Designing an antibody Fv against ComEA

The binder covers a largely helical surface of competence protein ComEA from Sorangium, where glutamates and an arginine lie beside hydrophobic side chains.

Target sequence, possibly a single domain: MAEKIDINQASAEDLQRTFQVNEQCAQIIVERREEMGGFSSWEEIKQVAGIDDTMIESMKDAGIVVTKASTPSSNTRRA

Starting Fv: VH: QVQLVQSGAEVKKPGASVKVSCKAFGYTFTDNTLHWVRQAPGQGLEWVGWIRPDVGLTNYAQKFQGRVTMTRDTSISTAYMELSRLRSDDTAVYYCARNGDGGPYMAIWGQGTMVTVSS VL: DIQMTQSPSSVSASVGDRVTIACRASESINNQLNWYQQRPGKAPQLLIYAADNLESGVPSRFSGSGSGTDFTLTINSLQPEDFATYYCQQDLLTPRTFGGGTKLEIK

Predicted starting complex, target first:
């Protein structure tokens, strides 16, 4: 059973090693994730990281997932 | 109305430090990353770094690493940039700027703070 | 660091003219290129983000194009209020870098 990798948790090394994503693309994803506070959807990643549909489909096929969005402040996450 | 309001002009001697403030109005301060950008007189724009106000994470241009510190006080919706060991070539207008809601572009700018470094 | 080269460094044009400003990145930045307008004595203002997206409130006479390394800002039917300096800026990689600016003078 292949393990899924959450785009909001993956290191640049994980992205490069697991999906053979080039170093620059992995850096773009990680830095943008840090700047934006995480990604909510693949559509958001496309818009804010400039990654095209072909690359997004490759990531999905390789087992990368987008789970729930990060929140801006930890003290505002109450049920 | 969304706006960023910066502290007033500063005159400093070489070797001193300066701390510029940027107060946010009209939006939730912790929702958007803030950038600092400077412009020397008659020159272009130079990116200094950004801060995420929610967690205080920073990212500095290597040129300023070791001399710049970006902080914030979320209780008063205010970001700060401190630059130490000032030199005459640090004379510039310093702007704060906020990310857009949908991306990393700098959508909202403060009015700028002139910092003059002279003996 | 990604070097951003703007041309021309200045341009003089008449009201109603079409003006184009070029911006070249030293390596591919995909579509992660923004354009800012700076009027004398004022802070920059965002015009275009992600190469070709017009910021809200910006007149439709402004448009952007390009991807990869070569980008263009176009002003159709130049107006007197368009007198300003224009900067391109990449936001793909740290450090963010700006072009040297293009000063637009109205005849």
């Amino acid at each position: 059973m292949a393990e899924k990798i959450d785009i909001n948790q993956a290191s640049a090394e994980d992205l490069q090693r697991t999906f053979q994503v080039n170093e620059q693309c992995a850096q773009i994803i990680v830095e943008r994730r840090e700047e934006m506070g995480g990604f909510s959807s693949w559509e958001e990643i496309k818009q804010v990281a400039g990654i095209d549909d072909t690359m997004i489909e490759s990531m999905k096929d390789a087992g990368i997932v987008v789970t729930k969005a990060s929140t801006p402040s930890s003290n505002t996450r109450r049920a | 109305q969304v706006q960023l309001v910066q502290s007033g002009a500063e005159v400093k001697k070489p070797g001193a430090s300066v701390k510029v403030s940027c107060k946010a109005f009209g939006y939730t301060f912790t929702d958007n990353t803030l950038h600092w950008v400077r412009q020397a007189p008659g020159q272009g724009l130079e990116w200094v770094g950004w801060i995420r106000p929610d967690v205080g994470l920073t990212n500095y241009a290597q040129k300023f690493q070791g001399r710049v510190t970006m902080t914030r006080d979320t209780s008063i919706s205010t970001a700060y940039m401190e630059l130490s060991r000032l030199r005459s070539d640090d004379t510039a207008v310093y702007y704060c700027a906020r990310n857009g809601d949908g991306g990393p572009y700098m959508a909202i700018w403060g009015q700028g703070t002139m910092v003059t470094v002279s003996s | 660091d990604i070097q951003m080269t703007q041309s021309p460094s200045s341009v003089s044009a008449s009201v109603g003219d079409r003006v184009t400003i070029a911006c070249r990145a030293s390596e591919s930045i995909n579509n992660q290129l923004n354009w800012y307008q700076q009027r004398p004595g004022k802070a920059p203002q965002l015009l275009i983000y992600a190469a070709d997206n017009l910021e809200s409130g910006v007149p439709s006479r402004f448009s952007g194009s390009g991807s990869g390394t070569d980008f263009t800002l176009t002003i159709n039917s130049l107006q007197p209020e368009d007198f300003a300096t224009y900067y391109c800026q990449q936001d793909l990689l740290t450090p963010r870098t700006f072009g040297g600016g293009t000063k637009l003078e109205i005849k």

All structures and binding effects here are computed, and none has been tested by experiment. Binder residues carry VH or VL and are numbered sequentially along each chain; unprefixed residues belong to the target. Each step is compared with the current lead, initially the starting Fv.

Problem 1. VL L93, in CDR-L3, only grazes I28 and E31. What does VL L93I do to affinity?

Solution. Nothing meaningful; predicted affinity holds steady and the lead stays. Isoleucine grazes the same residues, so branching seems unimportant at so light a contact.

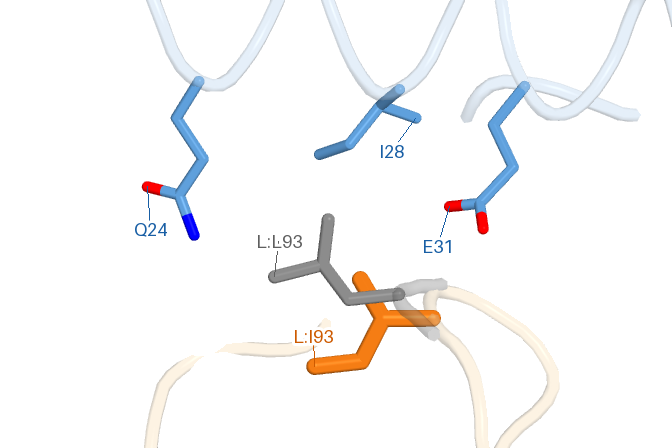
VL L93I near I28 and E31, with the old side chain gray, the new one orange and target residues blue. These views use one predicted model apiece and draw its polar contacts as dashes; a bond that most other predictions lack is treated as absent in the text.

Problem 2. VH T30, in CDR-H1, has no lasting target contact. Does the VH T30L variant hold on more tightly?

Solution. Seemingly not; its modelled grip stays similar, and it is set aside. Leucine just brushes S73, probably burying too little surface to matter.

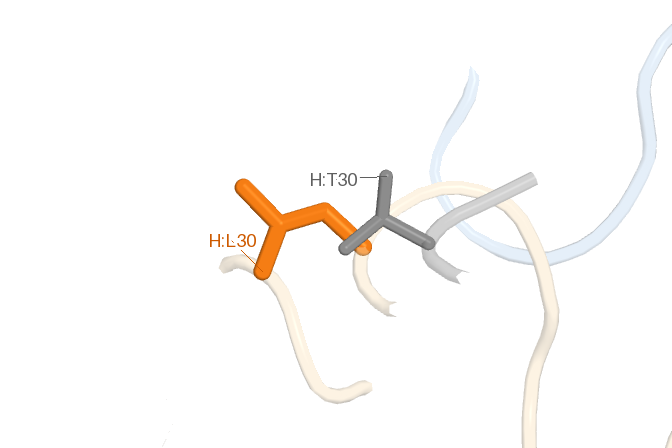
VH T30L, with no target residue near enough to draw.

Problem 3. VH R52, in CDR-H2, hydrogen-bonds to the E34 backbone and rests against E35, while VL L92, in CDR-L3, lies against I28. Does VH R52Y with VL L92D gain or lose affinity?

Solution. It loses a great deal of predicted affinity and is dropped. No reliable binding arrangement emerges. A carboxylate beside hydrophobic I28 or a rigid ring beside E34 could each be responsible.

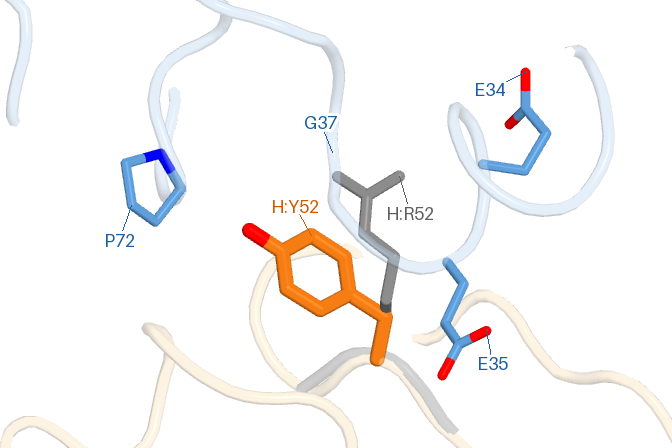
VH R52Y overlaid on the lead's pose, near E34, E35 and G37.

Problem 4. VH P104, in CDR-H3, sits against R32 and V48. Is there any binding benefit from VH P104I?

Solution. Yes, a predicted benefit, and this becomes the current lead. Isoleucine keeps both partners and may fit better against V48 and the aliphatic stem of R32. Elsewhere, VL Q32 moves its hydrogen bond from R32 to the G50 backbone, the VL L92 backbone bonds to R32, and VL L93 settles against I28. R32 loses its salt bridge to VL D91 but also its closeness to the like-charged VL R96.

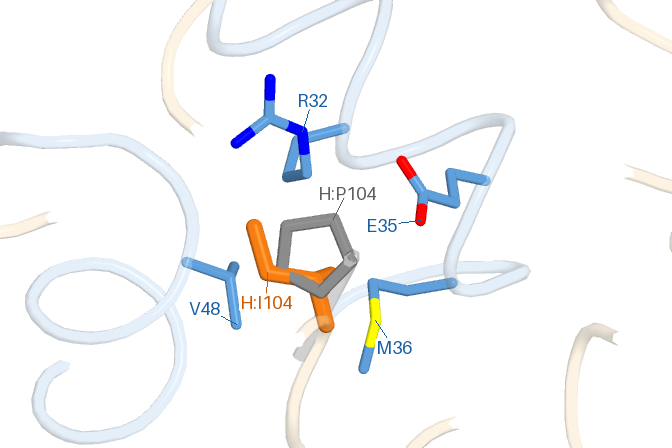
VH P104I beside R32, E35, M36 and V48.

Problem 5. VH R52 contacts the E34 backbone and E35, and its CDR-H2 neighbor VH L57 leans on E34. Is VH R52H with VH L57N deleterious to binding?

Solution. No, it is predicted to be neutral, and the lead stands. Histidine only skims E34 through G37, but asparagine takes over the backbone hydrogen bond. VH T33 and VH W50 add packing against E35 and E34, respectively, so losses and gains may cancel.

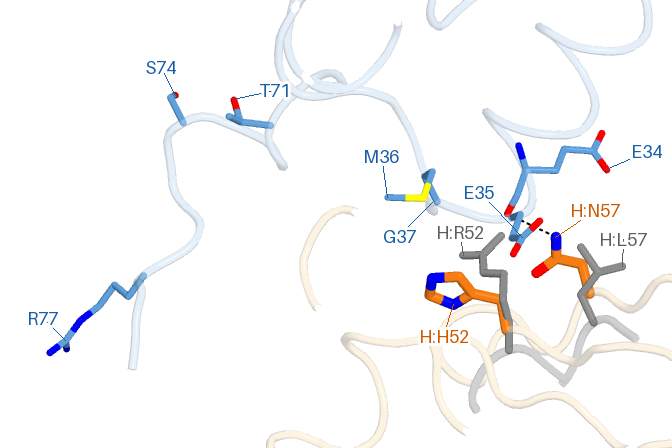
VH R52H and VH L57N near E34 through G37.

Problem 6. VH I104 contacts R32 and V48; VH M106, also in CDR-H3, has no stable target partner. Consider VH I104P with VH M106F. Does the pair raise, lower or preserve binding?

Solution. It lowers predicted binding and is discarded. Proline retains only R32, and phenylalanine finds no steady contact. The binder shifts, VL N30 and VL Q32 lose hydrogen bonds to the G50 backbone, and VL R96 nears R32 again. Losing isoleucine is a plausible cause, given step 4.

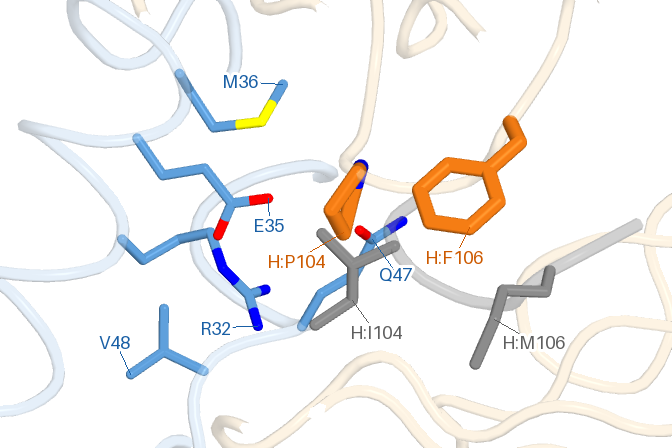
VH I104P and VH M106F, with R32 and V48.

Problem 7. VH D101, in CDR-H3, makes no regular target contact, while VL Q32, in CDR-L1, touches G50 and bonds to its backbone. What do VH D101S and VL Q32F do to affinity?

Solution. They raise predicted affinity, and both are carried forward. Serine also lacks a steady partner, but phenylalanine spreads across Q47, V48, A49 and G50. That broad packing may outweigh the lost hydrogen bond, though removing a negative charge near an acidic target could also help.

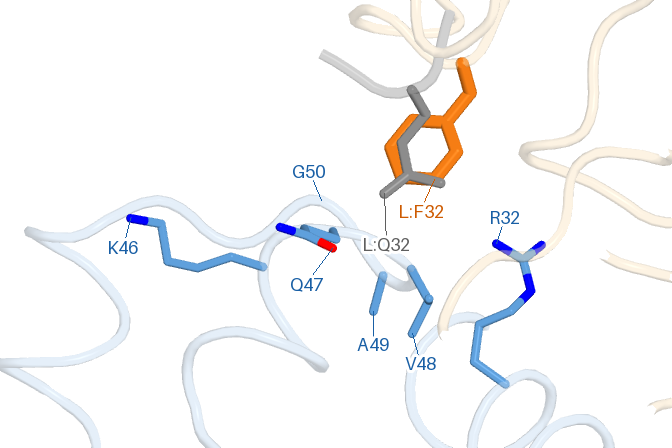
VL Q32F beside Q47, V48, A49 and G50.

Problem 8. VH W50, in CDR-H2, presses on E35, and VL F32 covers Q47 through G50. Does a variant with VH W50Q and VL F32S hold on more tightly?

Solution. Seemingly not; its computed grip loosens sharply, with no dependable pose, and the lead stays. Smaller polar side chains probably cannot replace the packing of two aromatic residues, though their shares of the loss are unknown.

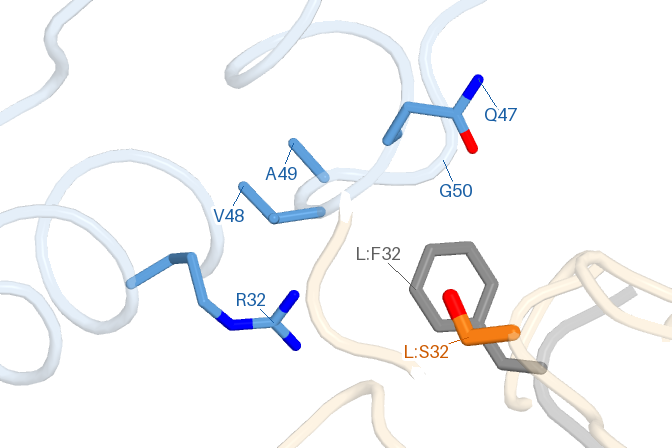
VL F32S with R32 and Q47 through G50.

Problem 9. VH R52 bonds to the E34 backbone and lies along E35 and G37; VL T94, in CDR-L3, hydrogen-bonds to E31. Does VH R52N with VL T94R gain or lose affinity?

Solution. It gains predicted affinity and becomes the current lead. Asparagine keeps the backbone bond with less bulk, and arginine forms a salt bridge with E31. VH W50 now also meets E34 and VL L93 reaches Q24, although VL R96 is again near R32. Either the compact fit or the charge pairing could explain the gain.

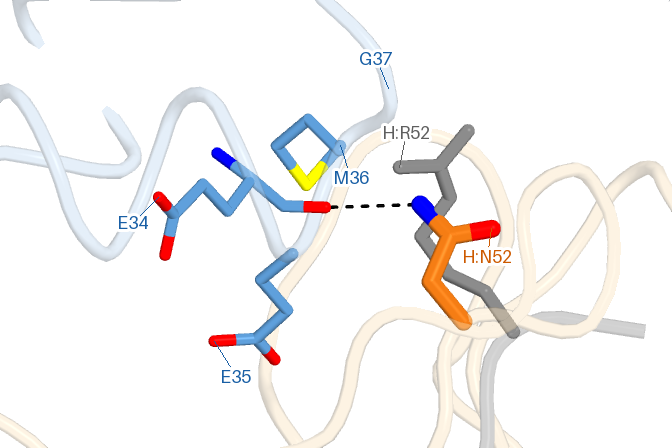
VH R52N beside E34, E35 and G37.

Problem 10. VH N52 bonds to the backbone of E34, which VH L57 also touches. Is there any binding benefit from VH N52R with VH L57Q?

Solution. None. The pair is a predicted liability and is dropped. Glutamine touches and hydrogen-bonds to E34, but arginine lies on E35 and G37 without the backbone bond, whose loss may be the greater effect.

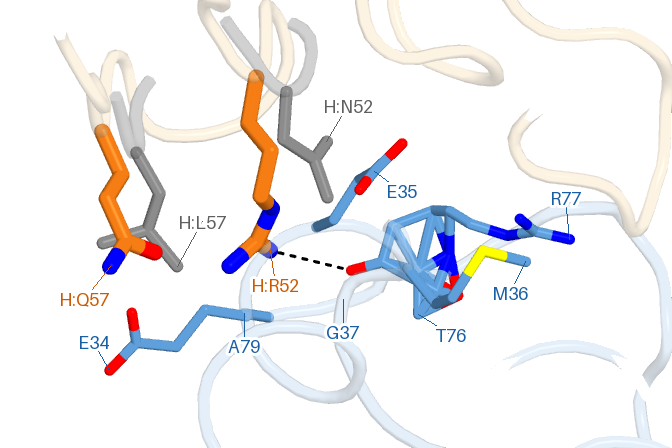
VH N52R and VH L57Q near E34, E35 and G37.

Problem 11. VH I104 nestles against R32, E35 and V48, and VL F32 against Q47, V48 and G50. Is VH I104L with VL F32E deleterious to binding?

Solution. Yes, severely so in the prediction, and neither is kept. The complex is too uncertain to assign contacts. Glutamate likely pays to shed water where the ring packed, and leucine's different branching may add to the cost.

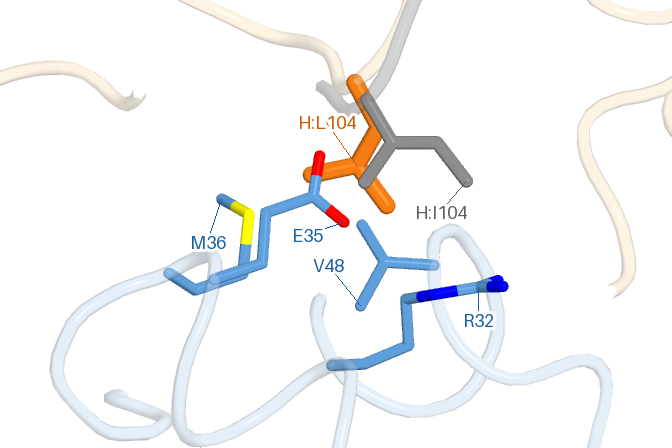
VH I104L overlaid on the lead's pose, near R32, E35 and V48.

Problem 12. VH N52 holds the E34 backbone, and VL L93 rests on Q24 and I28. Consider VH N52R with VL L93R. Is binding raised, lowered or preserved?

Solution. Predicted binding is lowered, so the lead stands. VH R52 keeps the backbone bond and touches E35. VL R93 keeps I28, loses Q24 and forms a salt bridge with E31, while VL R94 gains one with E34. However, the binder shifts, and VH T33 and VH I104 lose their packing against E35. The added charge pairs apparently cannot offset the altered fit.

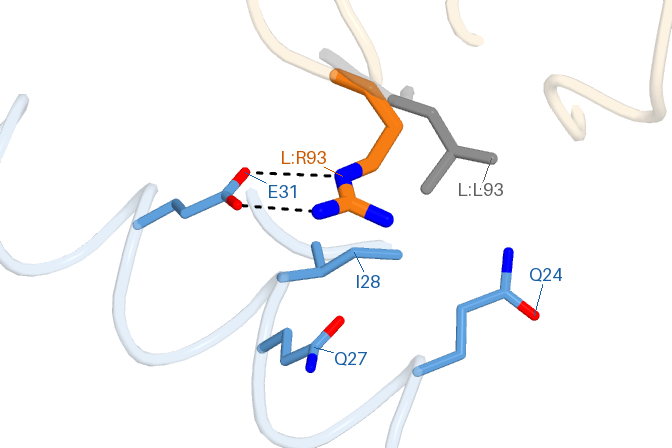
VL L93R near Q24, I28 and E31.

Problem 13. VL R94 forms a salt bridge with E31. What does VL R94S do to affinity?

Solution. Nothing meaningful; computed affinity holds steady, and the lead keeps arginine. Serine scarcely reaches E31, so the bridge appears dispensable. This points to VH R52N as the likelier source of the gain in step 9.

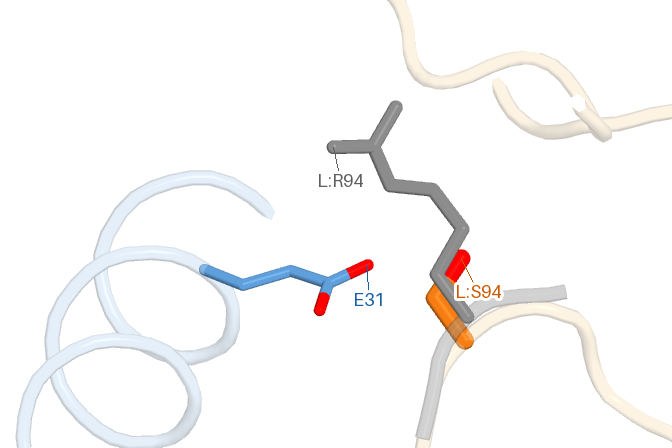
VL R94S beside E31.

Problem 14. VH I104 contacts R32, E35 and V48, and VL R94 pairs with E31. Does a variant with VH I104V and VL R94N hold on more tightly?

Solution. Seemingly not; its expected grip is similar, and the lead is unchanged. Valine keeps the same partners, and asparagine hydrogen-bonds to E31. Valine and isoleucine both branch at the beta carbon, a shape that may suit this site.

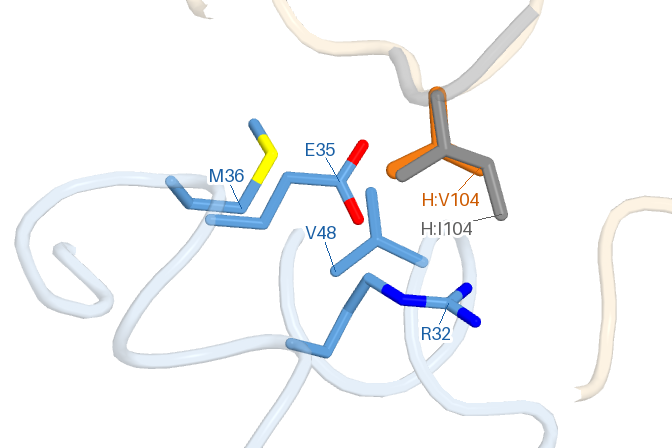
VH I104V beside R32, E35 and V48.

Problem 15. VH D54, in CDR-H2, grazes R78, while VH N99, in CDR-H3, hydrogen-bonds to E35. Does VH D54W with VH N99Y gain or lose affinity?

Solution. It is predicted to lose heavily and is discarded. With no credible pose, the cause is uncertain. Tyrosine may break the E35 bond and crowd its neighbors, or tryptophan may be too bulky for its loop.

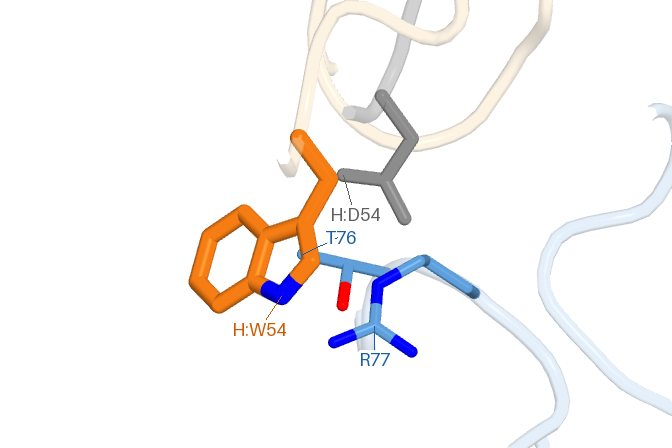
VH D54W near T76 and R77.

Problem 16. VH N52 bonds to the E34 backbone, and VH G103, in CDR-H3, brushes M36 and V48. Is there any binding benefit from VH N52D with VH G103N?

Solution. None; it is a modelled liability, and the lead stays. VH N103 still only brushes those residues, while VH D52 hardly meets E34. Aspartate cannot donate the hydrogen bond and brings negative charge toward glutamates, making it the likelier cause.

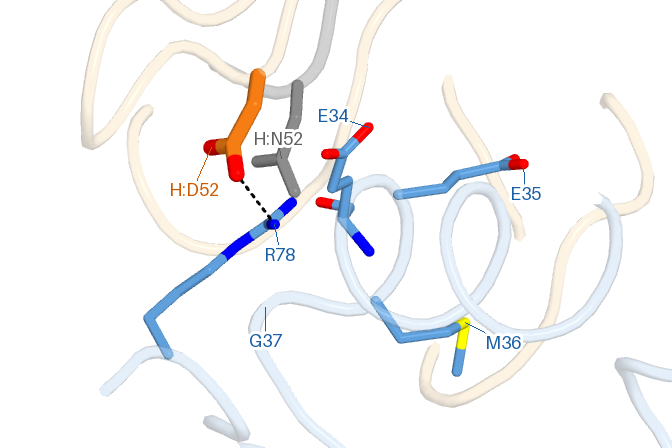
VH N52D near E34, E35 and G37.

Problem 17. VH G102, in CDR-H3, skims M36 and V48; VL R96, in CDR-L3, lies near R32 and forms a salt bridge with E35. Is VH G102F with VL R96Q deleterious to binding?

Solution. Yes, it is predicted to be very deleterious and is dropped. No trustworthy pose results. Losing the E35 bridge may outweigh any relief of repulsion from R32, or the ring may distort a loop that needs glycine.

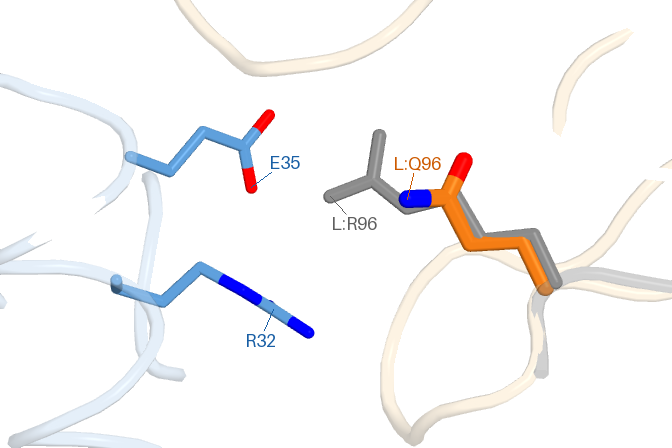
VL R96Q overlaid on the lead's pose, with R32 and E35.

Problem 18. VH V55, in CDR-H2, has no persistent target contact. Consider VH V55D. Does it raise, lower or preserve binding?

Solution. It preserves predicted binding and is not adopted. Aspartate also finds no steady partner, which probably explains why its charge is tolerated.

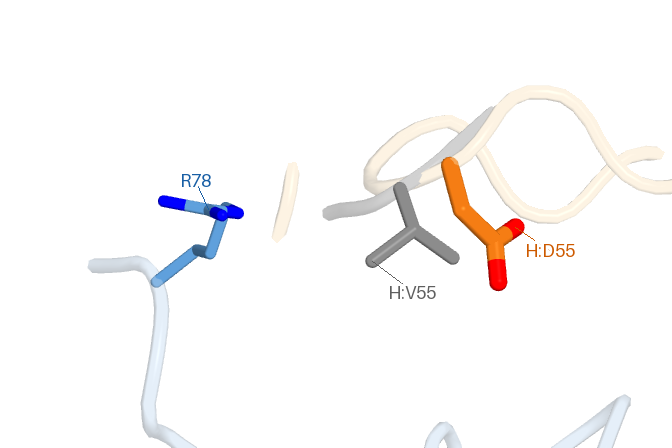
VH V55D with R78.

The best design overall is the lead from step 9, carrying VH R52N, VH D101S, VH P104I, VL Q32F and VL T94R. It is predicted to bind far better than the starting Fv, with moderate confidence in its modelled interface.

Final Fv: VH: QVQLVQSGAEVKKPGASVKVSCKAFGYTFTDNTLHWVRQAPGQGLEWVGWINPDVGLTNYAQKFQGRVTMTRDTSISTAYMELSRLRSDDTAVYYCARNGSGGIYMAIWGQGTMVTVSS VL: DIQMTQSPSSVSASVGDRVTIACRASESINNFLNWYQQRPGKAPQLLIYAADNLESGVPSRFSGSGSGTDFTLTINSLQPEDFATYYCQQDLLRPRTFGGGTKLEIK

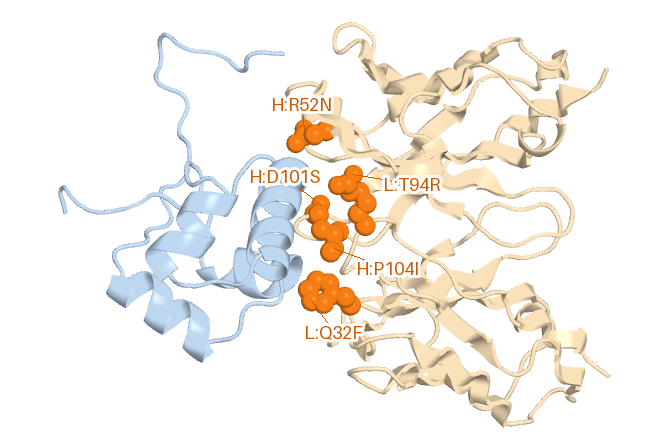
The final complex, with the target pale blue, the binder pale orange and side chains that differ from the start as orange spheres.

Against this target, the predictions favor hydrophobic packing around V48. That means isoleucine or valine at VH 104, the only position where a lone replacement improves the design, and probably an aromatic ring at VL 32. VL L92 and VL L93 add nonpolar cover over I28. At VH 52, they favor a compact, neutral hydrogen-bond donor to the E34 backbone. They also favor keeping VH T33, VH W50, VH N99 and VL R96 around E35, although that evidence comes from contacts and paired replacements.

The salt bridge from VL 94 to E31 looks optional, and VH 30 and VH 55 tolerate the replacements tried. Judging from paired replacements, the changes to avoid are acidic side chains at VH 52, VL 32 or VL 92, loss of the interface aromatics, and bulky rings at VH 52, VH 99 or VH 102. Overall, the predictions favor a close fit over extra salt bridges.